Designing a minibinder for an RGS domain-containing protein from Artemia franciscana

How can a small helical protein grip a surface that is part greasy and part polar? This site on an RGS domain-containing protein from the brine shrimp Artemia franciscana mixes hydrophobic side chains with serines, threonines and acids, mostly on helices. A binder must cover the former without leaving the latter short of hydrogen-bonding partners. Every structure and outcome discussed here is computed, not measured.

Target sequence: MENCVNFNQSELASAISRVDRKIVLDSICRESVEHILNSVEMKDLFKLFLNCSHNSQNHYLDFYERAKNLDVSLNAEELKRLYSQFLDHSLPKTKKINVATLNREKRFKIRSYMRSPEPSKVEEVRIILQDVIQRVFDVLDEVSTTILCINSEILTL

Starting binder, 86 residues: SPEVEALRERAERVVRAEDFSRRTFAEELTSLLEELKRRPDSDREALIAVILMLIKGFLDVMIDRGEDPIALRRVIRDVLHRFRNQ

Computed backbone of the complex, before any changes:
């Protein structure tokens, strides 16, 4: 049974084989997901890999790029948008960030701040959000390492 | 290629197994790397697609379980190190 998953995986394999090896080696030497995300070619590979199965994680990249520099004390409206789009427990699996440490109590604390953004609540919400961001970064960093490993190690076999 | 299709189906069974784990992932990845080395260049792109499906399947499971994804990097590195040093 051929489907979008099989097509995406073949497209990804072909795209990885076309990547300029100098760009890959430079990225490996820097070992930074941010450097890879600043490259149009490598970012396209990220997106292909994130979407190459029935369980897409493209929303992890979207969340990371919007959340990594968010100051919840200055922009509570962006926090509300991020919460409704990515963190709300009721969201479908294909849109929700799945982070084990983001439990019901922590979600309640974020919602409480969104409802009444008091200065005394800021630090706790900031800590919760930063933990989610770190977990999402860890997923993206693993994707970047996997793409680099495939290009440098598997394709040369 | 019927042979590569059989390998894809085998890898799919591994990914869907309830006991899919670091160990079974490493064993299947090793087997697929051996096939990649053994088979003709005409099978290469299809086999790399199978390897990608396996790797993504393991990442999917780790995310679903809320596990630390850094383990994926270490398993892949260990498999490749052993494979290249044989």
């Amino acid at each position: 049974m051929e489907n979008c998953v099989n097509f995406n995986q073949s497209e990804l394999a072909s795209a990885i084989s076309r990547v300029d090896r100098k760009i890959v080696l430079d990225s490996i030497c820097r070992e930074s997901v941010e450097h890879i995300l600043n490259s149009v070619e490598m970012k396209d590979l990220f997106k292909l890999f994130l979407n190459c199965s029935h369980n897409s994680q493209n929303h992890y990249l979207d969340f990371y790029e919007r959340a990594k520099n968010l100051d919840v004390s200055l922009n509570a409206e962006e926090l509300k948008r991020l919460y409704s789009q990515f963190l709300d427990h009721s969201l479908p699996k294909t849109k929700k960030i799945n982070v084990a440490t983001l439990n019901r109590e922590k979600r309640f604390k974020i919602r409480s701040y969104m409802r009444s953004p008091e200065p005394s609540k800021v630090e706790e919400v900031r800590i919760i959000l930063q933990d989610v961001i770190q977990r999402v970064f860890d997923v993206l960093d693993e994707v970047s390492t996997t793409i680099l490993c495939i290009n440098s190690e598997i394709l040369t076999l | 290629s019927p042979e590569v299709e059989a390998l894809r189906e085998r890898a799919e069974r591994v990914v869907r197994a309830e006991d899919f784990s670091r160990r079974t992932f490493a064993e299947e990845l090793t087997s697929l790397l051996e096939e990649l080395k053994r088979r003709p260049d005409s099978d290469r792109e299809a086999l790399i697609a199978v390897i990608l499906m396996l790797i993504k399947g393991f990442l999917d499971v780790m995310i679903d379980r809320g596990e630390d994804p850094i383990a994926l990097r270490r398993v892949i590195r260990d498999v490749l190190h052993r494979f290249r040093n044989q």

Each candidate is compared with the reference, the best design up to that point. Substitutions always refer to the binder.

What does D64E, in helix 3, do? Result: It is predicted to impair binding. Asp64 hydrogen-bonds through its backbone to target Asn98, whereas the candidate has no reliable docking model. Glutamate keeps both backbone and charge, so that contact does not explain the loss.

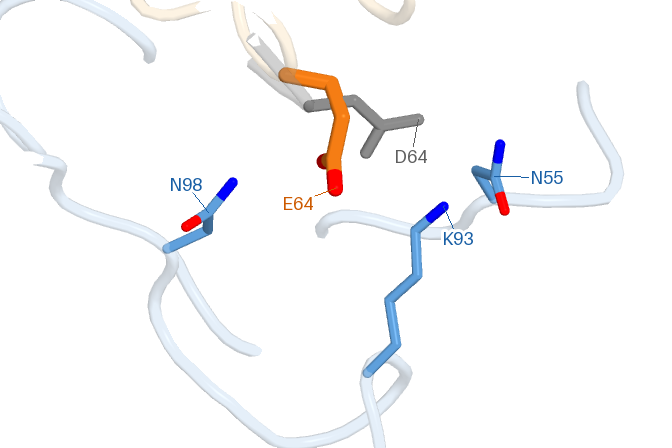
D64E laid onto the earlier pose near target Asn55, Lys93 and Asn98, with the old side chain gray, the new one orange and target residues blue. Only one of the repeated predictions is pictured each time, with dashes for its possible hydrogen bonds; the text follows the consensus of the predictions, so the two can differ.

How does L72A, in helix 4, fare? Result: Computed binding goes down. Leu72 rests against target Glu142, and with alanine the binder cannot be placed with confidence. A methyl group may be too short to support this arrangement.

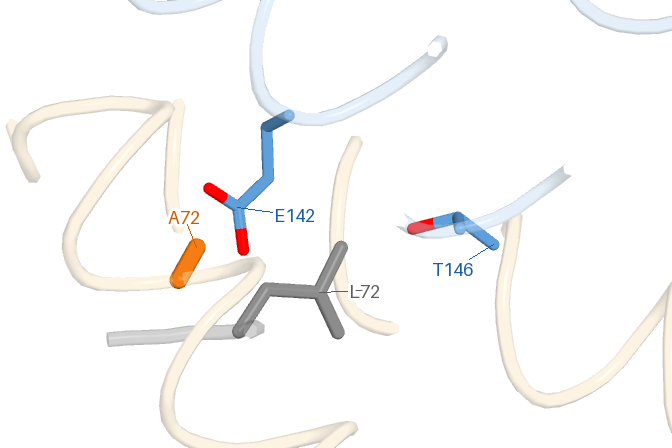
L72A laid onto the earlier pose, with target Glu142 and Thr146.

What follows from F83Y, in helix 4? Result: The substitution is predicted to be strongly deleterious. Phe83 lies against target Leu157, a nonpolar pairing, and tyrosine yields no dependable complex. Its hydroxyl may crowd the spot or lose water without finding a partner.

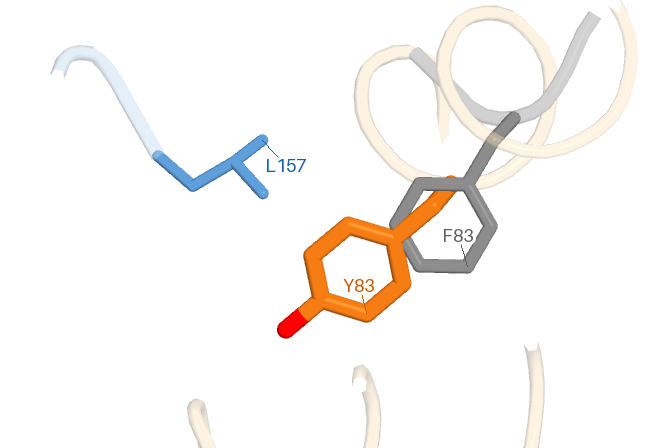
F83Y beside target Leu157.

What is the effect of L52I, in helix 3? Result: Computed binding falls sharply. Leu52 nestles among target Leu12, Ala13 and Ile150, while the isoleucine candidate's placement is uncertain. The two side chains are equally large and similarly greasy, which suggests that shape matters here.

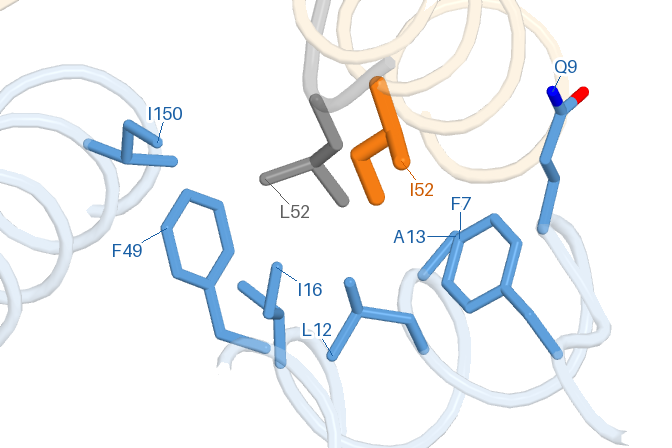
L52I among target residues including Leu12, Ala13 and Ile150.

And the same exchange in helix 4, L72I? Result: It is predicted to weaken binding. As with alanine, no trustworthy model replaces the one in which Leu72 meets target Glu142. Bulk alone seems insufficient in this reference, perhaps because isoleucine branches next to the backbone.

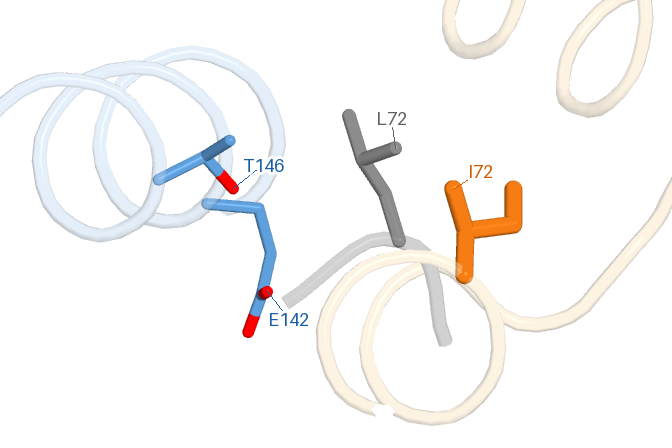
L72I near target Glu142 and Thr146.

What happens with L59T, in helix 3? Result: It is predicted to impair binding severely. Leu59 only grazes target Phe49 and Val143, yet threonine leaves the docking unresolved. Such light contact hardly explains the result, though a polar, beta-branched residue might unsettle the helix.

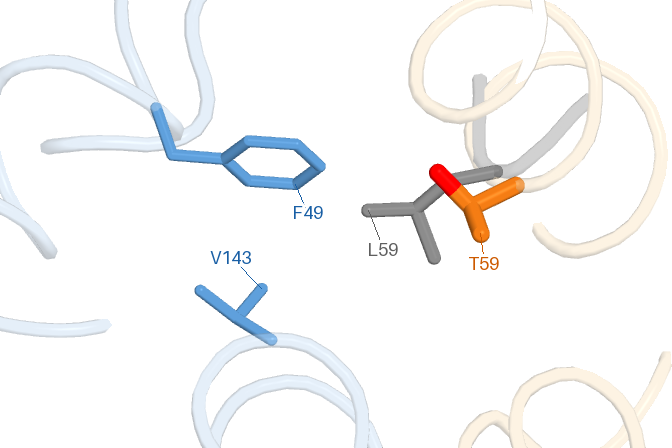
L59T laid onto the earlier pose, with target Phe49 and Val143.

How does A49G, also in helix 3, compare? Result: Computed binding drops steeply. Binder Ala49 touches target Gln9, and no convincing complex emerges with glycine. Removing the methyl group takes away a packing surface and probably loosens the helix too.

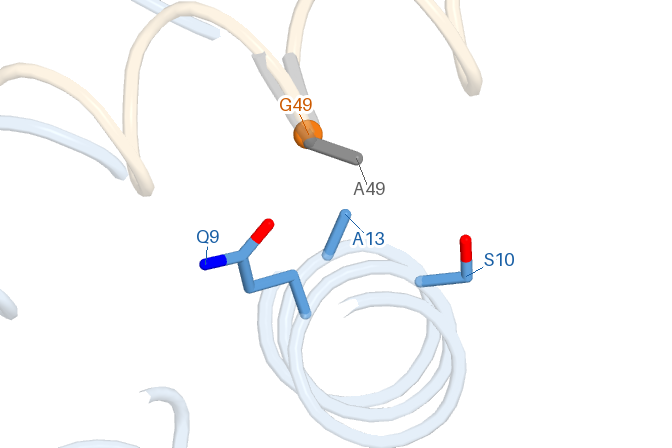
A49G laid onto the earlier pose, with target Gln9, Ser10 and Ala13.

What does I55T, in the same helix, bring? Result: It is predicted to be neutral. Ile55 contacts target Phe49, Thr146 and Ile150, of which the smaller threonine keeps only Ile150. The binder shifts, so that its Arg8 meets target Gln9 and its Glu45 meets Ala13 and Ile16. Meanwhile its Leu33 leaves target Ile154, and its Arg44 loses backbone hydrogen bonds to Leu155 and Leu157. Gains and losses apparently cancel, and the reference stays.

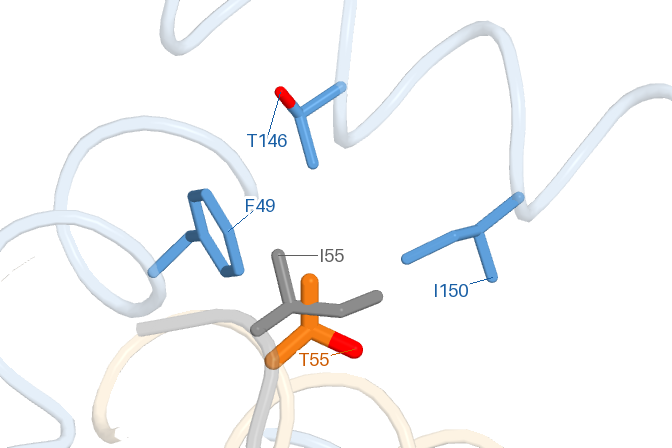
I55T with target Phe49, Thr146 and Ile150.

What about K56H, one residue along? Result: It is predicted to improve binding greatly, and the candidate becomes the reference. Lys56 lies along target Phe49, Leu50 and Cys52, hydrogen-bonding to Ser53, Gln57 and the Asn55 backbone. His56 instead bonds to the backbone of Phe49 and sits against Phe49, Cys52 and Ser53. A compact ring may suit this partly nonpolar spot because it can hydrogen-bond without burying a full charge.

The binder also moves, which may contribute. Its Glu45 gains target Ala13, its Asp60 settles against Ser53, and its Ile48 trades Leu155 for Ile154. Binder Leu33 loses Ile154, and Arg44 loses its bond to the Leu155 backbone.

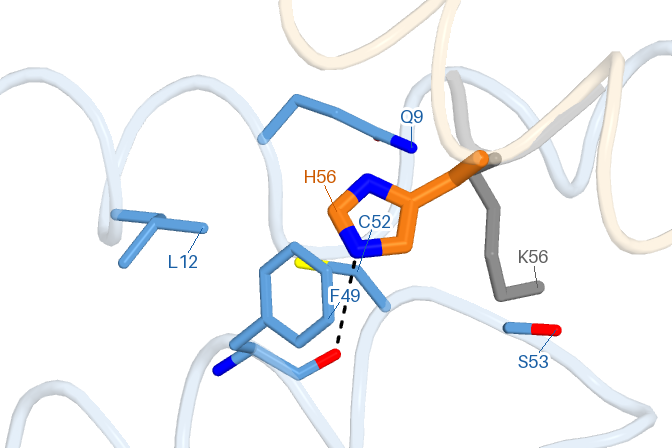
K56H with the old binder laid onto the new pose, near target Phe49, Cys52 and Ser53.

With His56 in place, what does L80Y do in helix 4? Result: It is predicted to be highly deleterious. Leu80 now fits against target Cys149, Ile150 and Glu153, but tyrosine gives no reliable docking. The long, rigid ring plausibly does not fit the space.

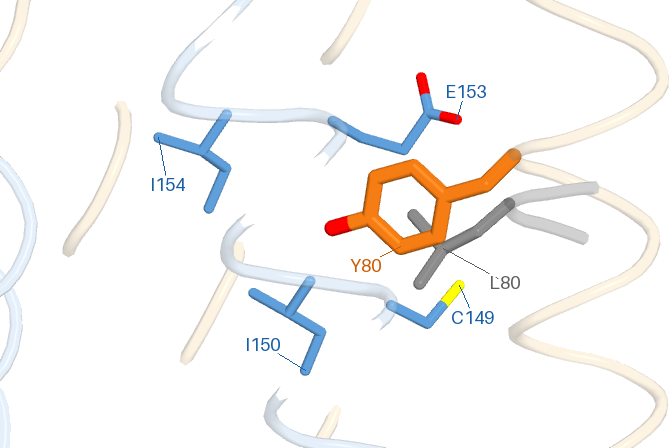
L80Y with target Cys149, Ile150, Glu153 and Ile154.

How does L80I fare at the same position? Result: Computed binding goes down a long way. The leucine's contacts with target Cys149, Ile150 and Glu153 again give way to an uncertain model. Since isoleucine adds no volume, leucine's particular shape is the likelier requirement.

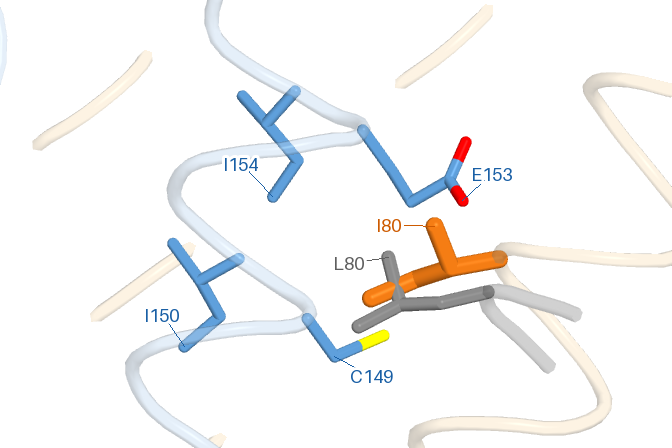
L80I with target Cys149, Ile150, Glu153 and Ile154.

What comes of L52F, in helix 3? Result: It is predicted to impair binding heavily. In this reference Leu52 is surrounded by target Gln9, Leu12, Ala13 and Ile16, and phenylalanine produces no credible complex. Together with L52I, this suggests a snug hollow that accepts neither a ring nor different branching.

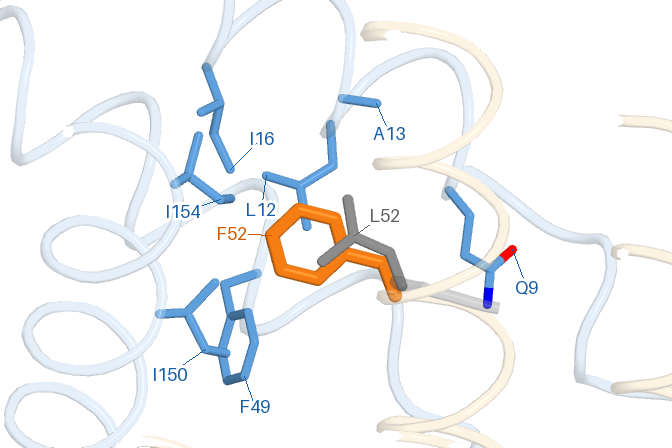
L52F among target residues including Gln9, Leu12, Ala13 and Ile16.

What is the effect of R73Y, in helix 4? Result: It is predicted to be beneficial, and the new reference carries both His56 and Tyr73. Arg73 lies against target Glu142, Val143 and Thr146, forming a salt bridge with Glu142. Tyrosine gives up the bridge but keeps that packing, reaches Phe49 and hydrogen-bonds to Gln57. A nonpolar ring with a polar tip seems well matched to this mixed patch.

Elsewhere, binder Asp64 gains a salt bridge to target Lys93, and binder Ile70 meets Asp138 and Val139. Binder Asp60 loses hydrogen bonds to target His54 and Asn55, and Asp64 loses its bond to His54.

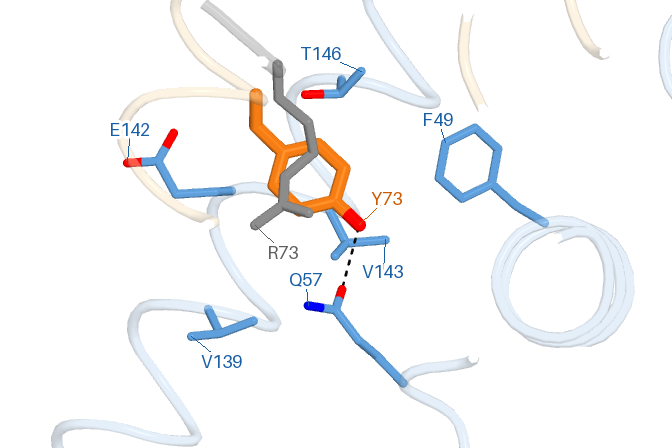
R73Y with target Phe49, Gln57, Val139, Glu142, Val143 and Thr146.

How does H81S, further along helix 4, compare? Result: Computed binding is essentially unchanged. His81 touches target Cys149, while serine makes no lasting contact. Binder Ile55 gains target Phe49, and the bridge from binder Asp64 to Lys93 disappears. The histidine's contact looks dispensable, but the substitution brings no advantage and is not kept.

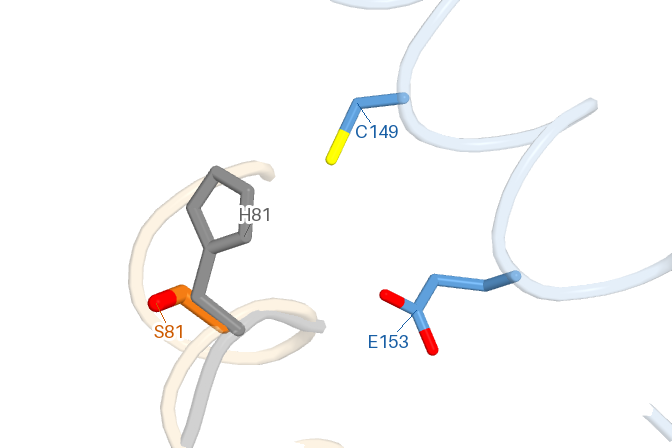
H81S near target Cys149 and Glu153.

What does E34G, in helix 2, do? Result: It is predicted to be neutral and is not carried forward. Neither glutamate nor glycine engages the target steadily, although binder Arg44 regains its hydrogen bond to the target's Leu155 backbone. Lying off the interface probably makes this position forgiving.

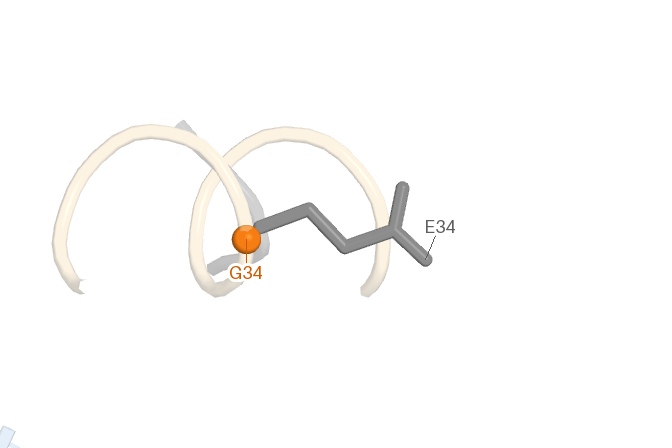
E34G, with no target residue close enough to draw.

What happens when L72A is made in the current reference? Result: Computed binding holds about level, so Leu72 stays. Here neither leucine nor alanine has a persistent target contact, and binder Asp60 recovers a hydrogen bond to target Asn55. The same substitution was predicted to be deleterious when Leu72 touched target Glu142, so its cost appears to depend on how the binder sits.

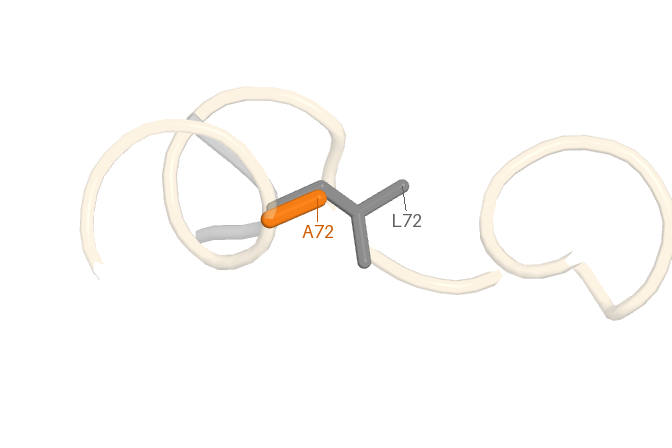
L72A, with no target residue close enough to draw.

The best design overall is K56H/R73Y, which has a confidently modelled interface and is predicted to bind far better than the starting binder.

Its sequence: SPEVEALRERAERVVRAEDFSRRTFAEELTSLLEELKRRPDSDREALIAVILMLIHGFLDVMIDRGEDPIALYRVIRDVLHRFRNQ

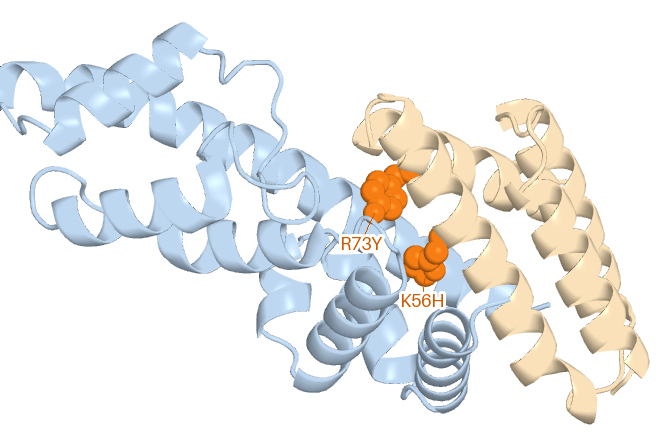
The whole final complex, with the target pale blue, the binder pale orange and the side chains that differ from the start as orange spheres.

What, then, does this target want? The predictions favor binder helices 3 and 4 carrying the interface, with rings that can hydrogen-bond near target Phe49: histidine at 56 for its backbone, and tyrosine at 73 to pack on it and reach Gln57. They favor leucine at 52 against target Leu12, Ala13 and Ile16, at 59 beside Phe49, and at 80 against Cys149 and Ile150. Alanine is preferred at 49, and phenylalanine at 83 against target Leu157.

Polar contacts surround this core in the model, with binder Asp60 bonding to target Ser53, Arg74 and Arg77 pairing with Glu142, and Arg84 with Glu153. The arginines' contribution is untested.

The predictions argue against isoleucine or the aromatic rings tried at 52 and 80, threonine at 59, glycine at 49 and tyrosine at 83. In the starting design they also disfavor glutamate at 64. Positions 34, 55 and 81 tolerate the substitutions tried, while 72 appears to need leucine only when it touches the target.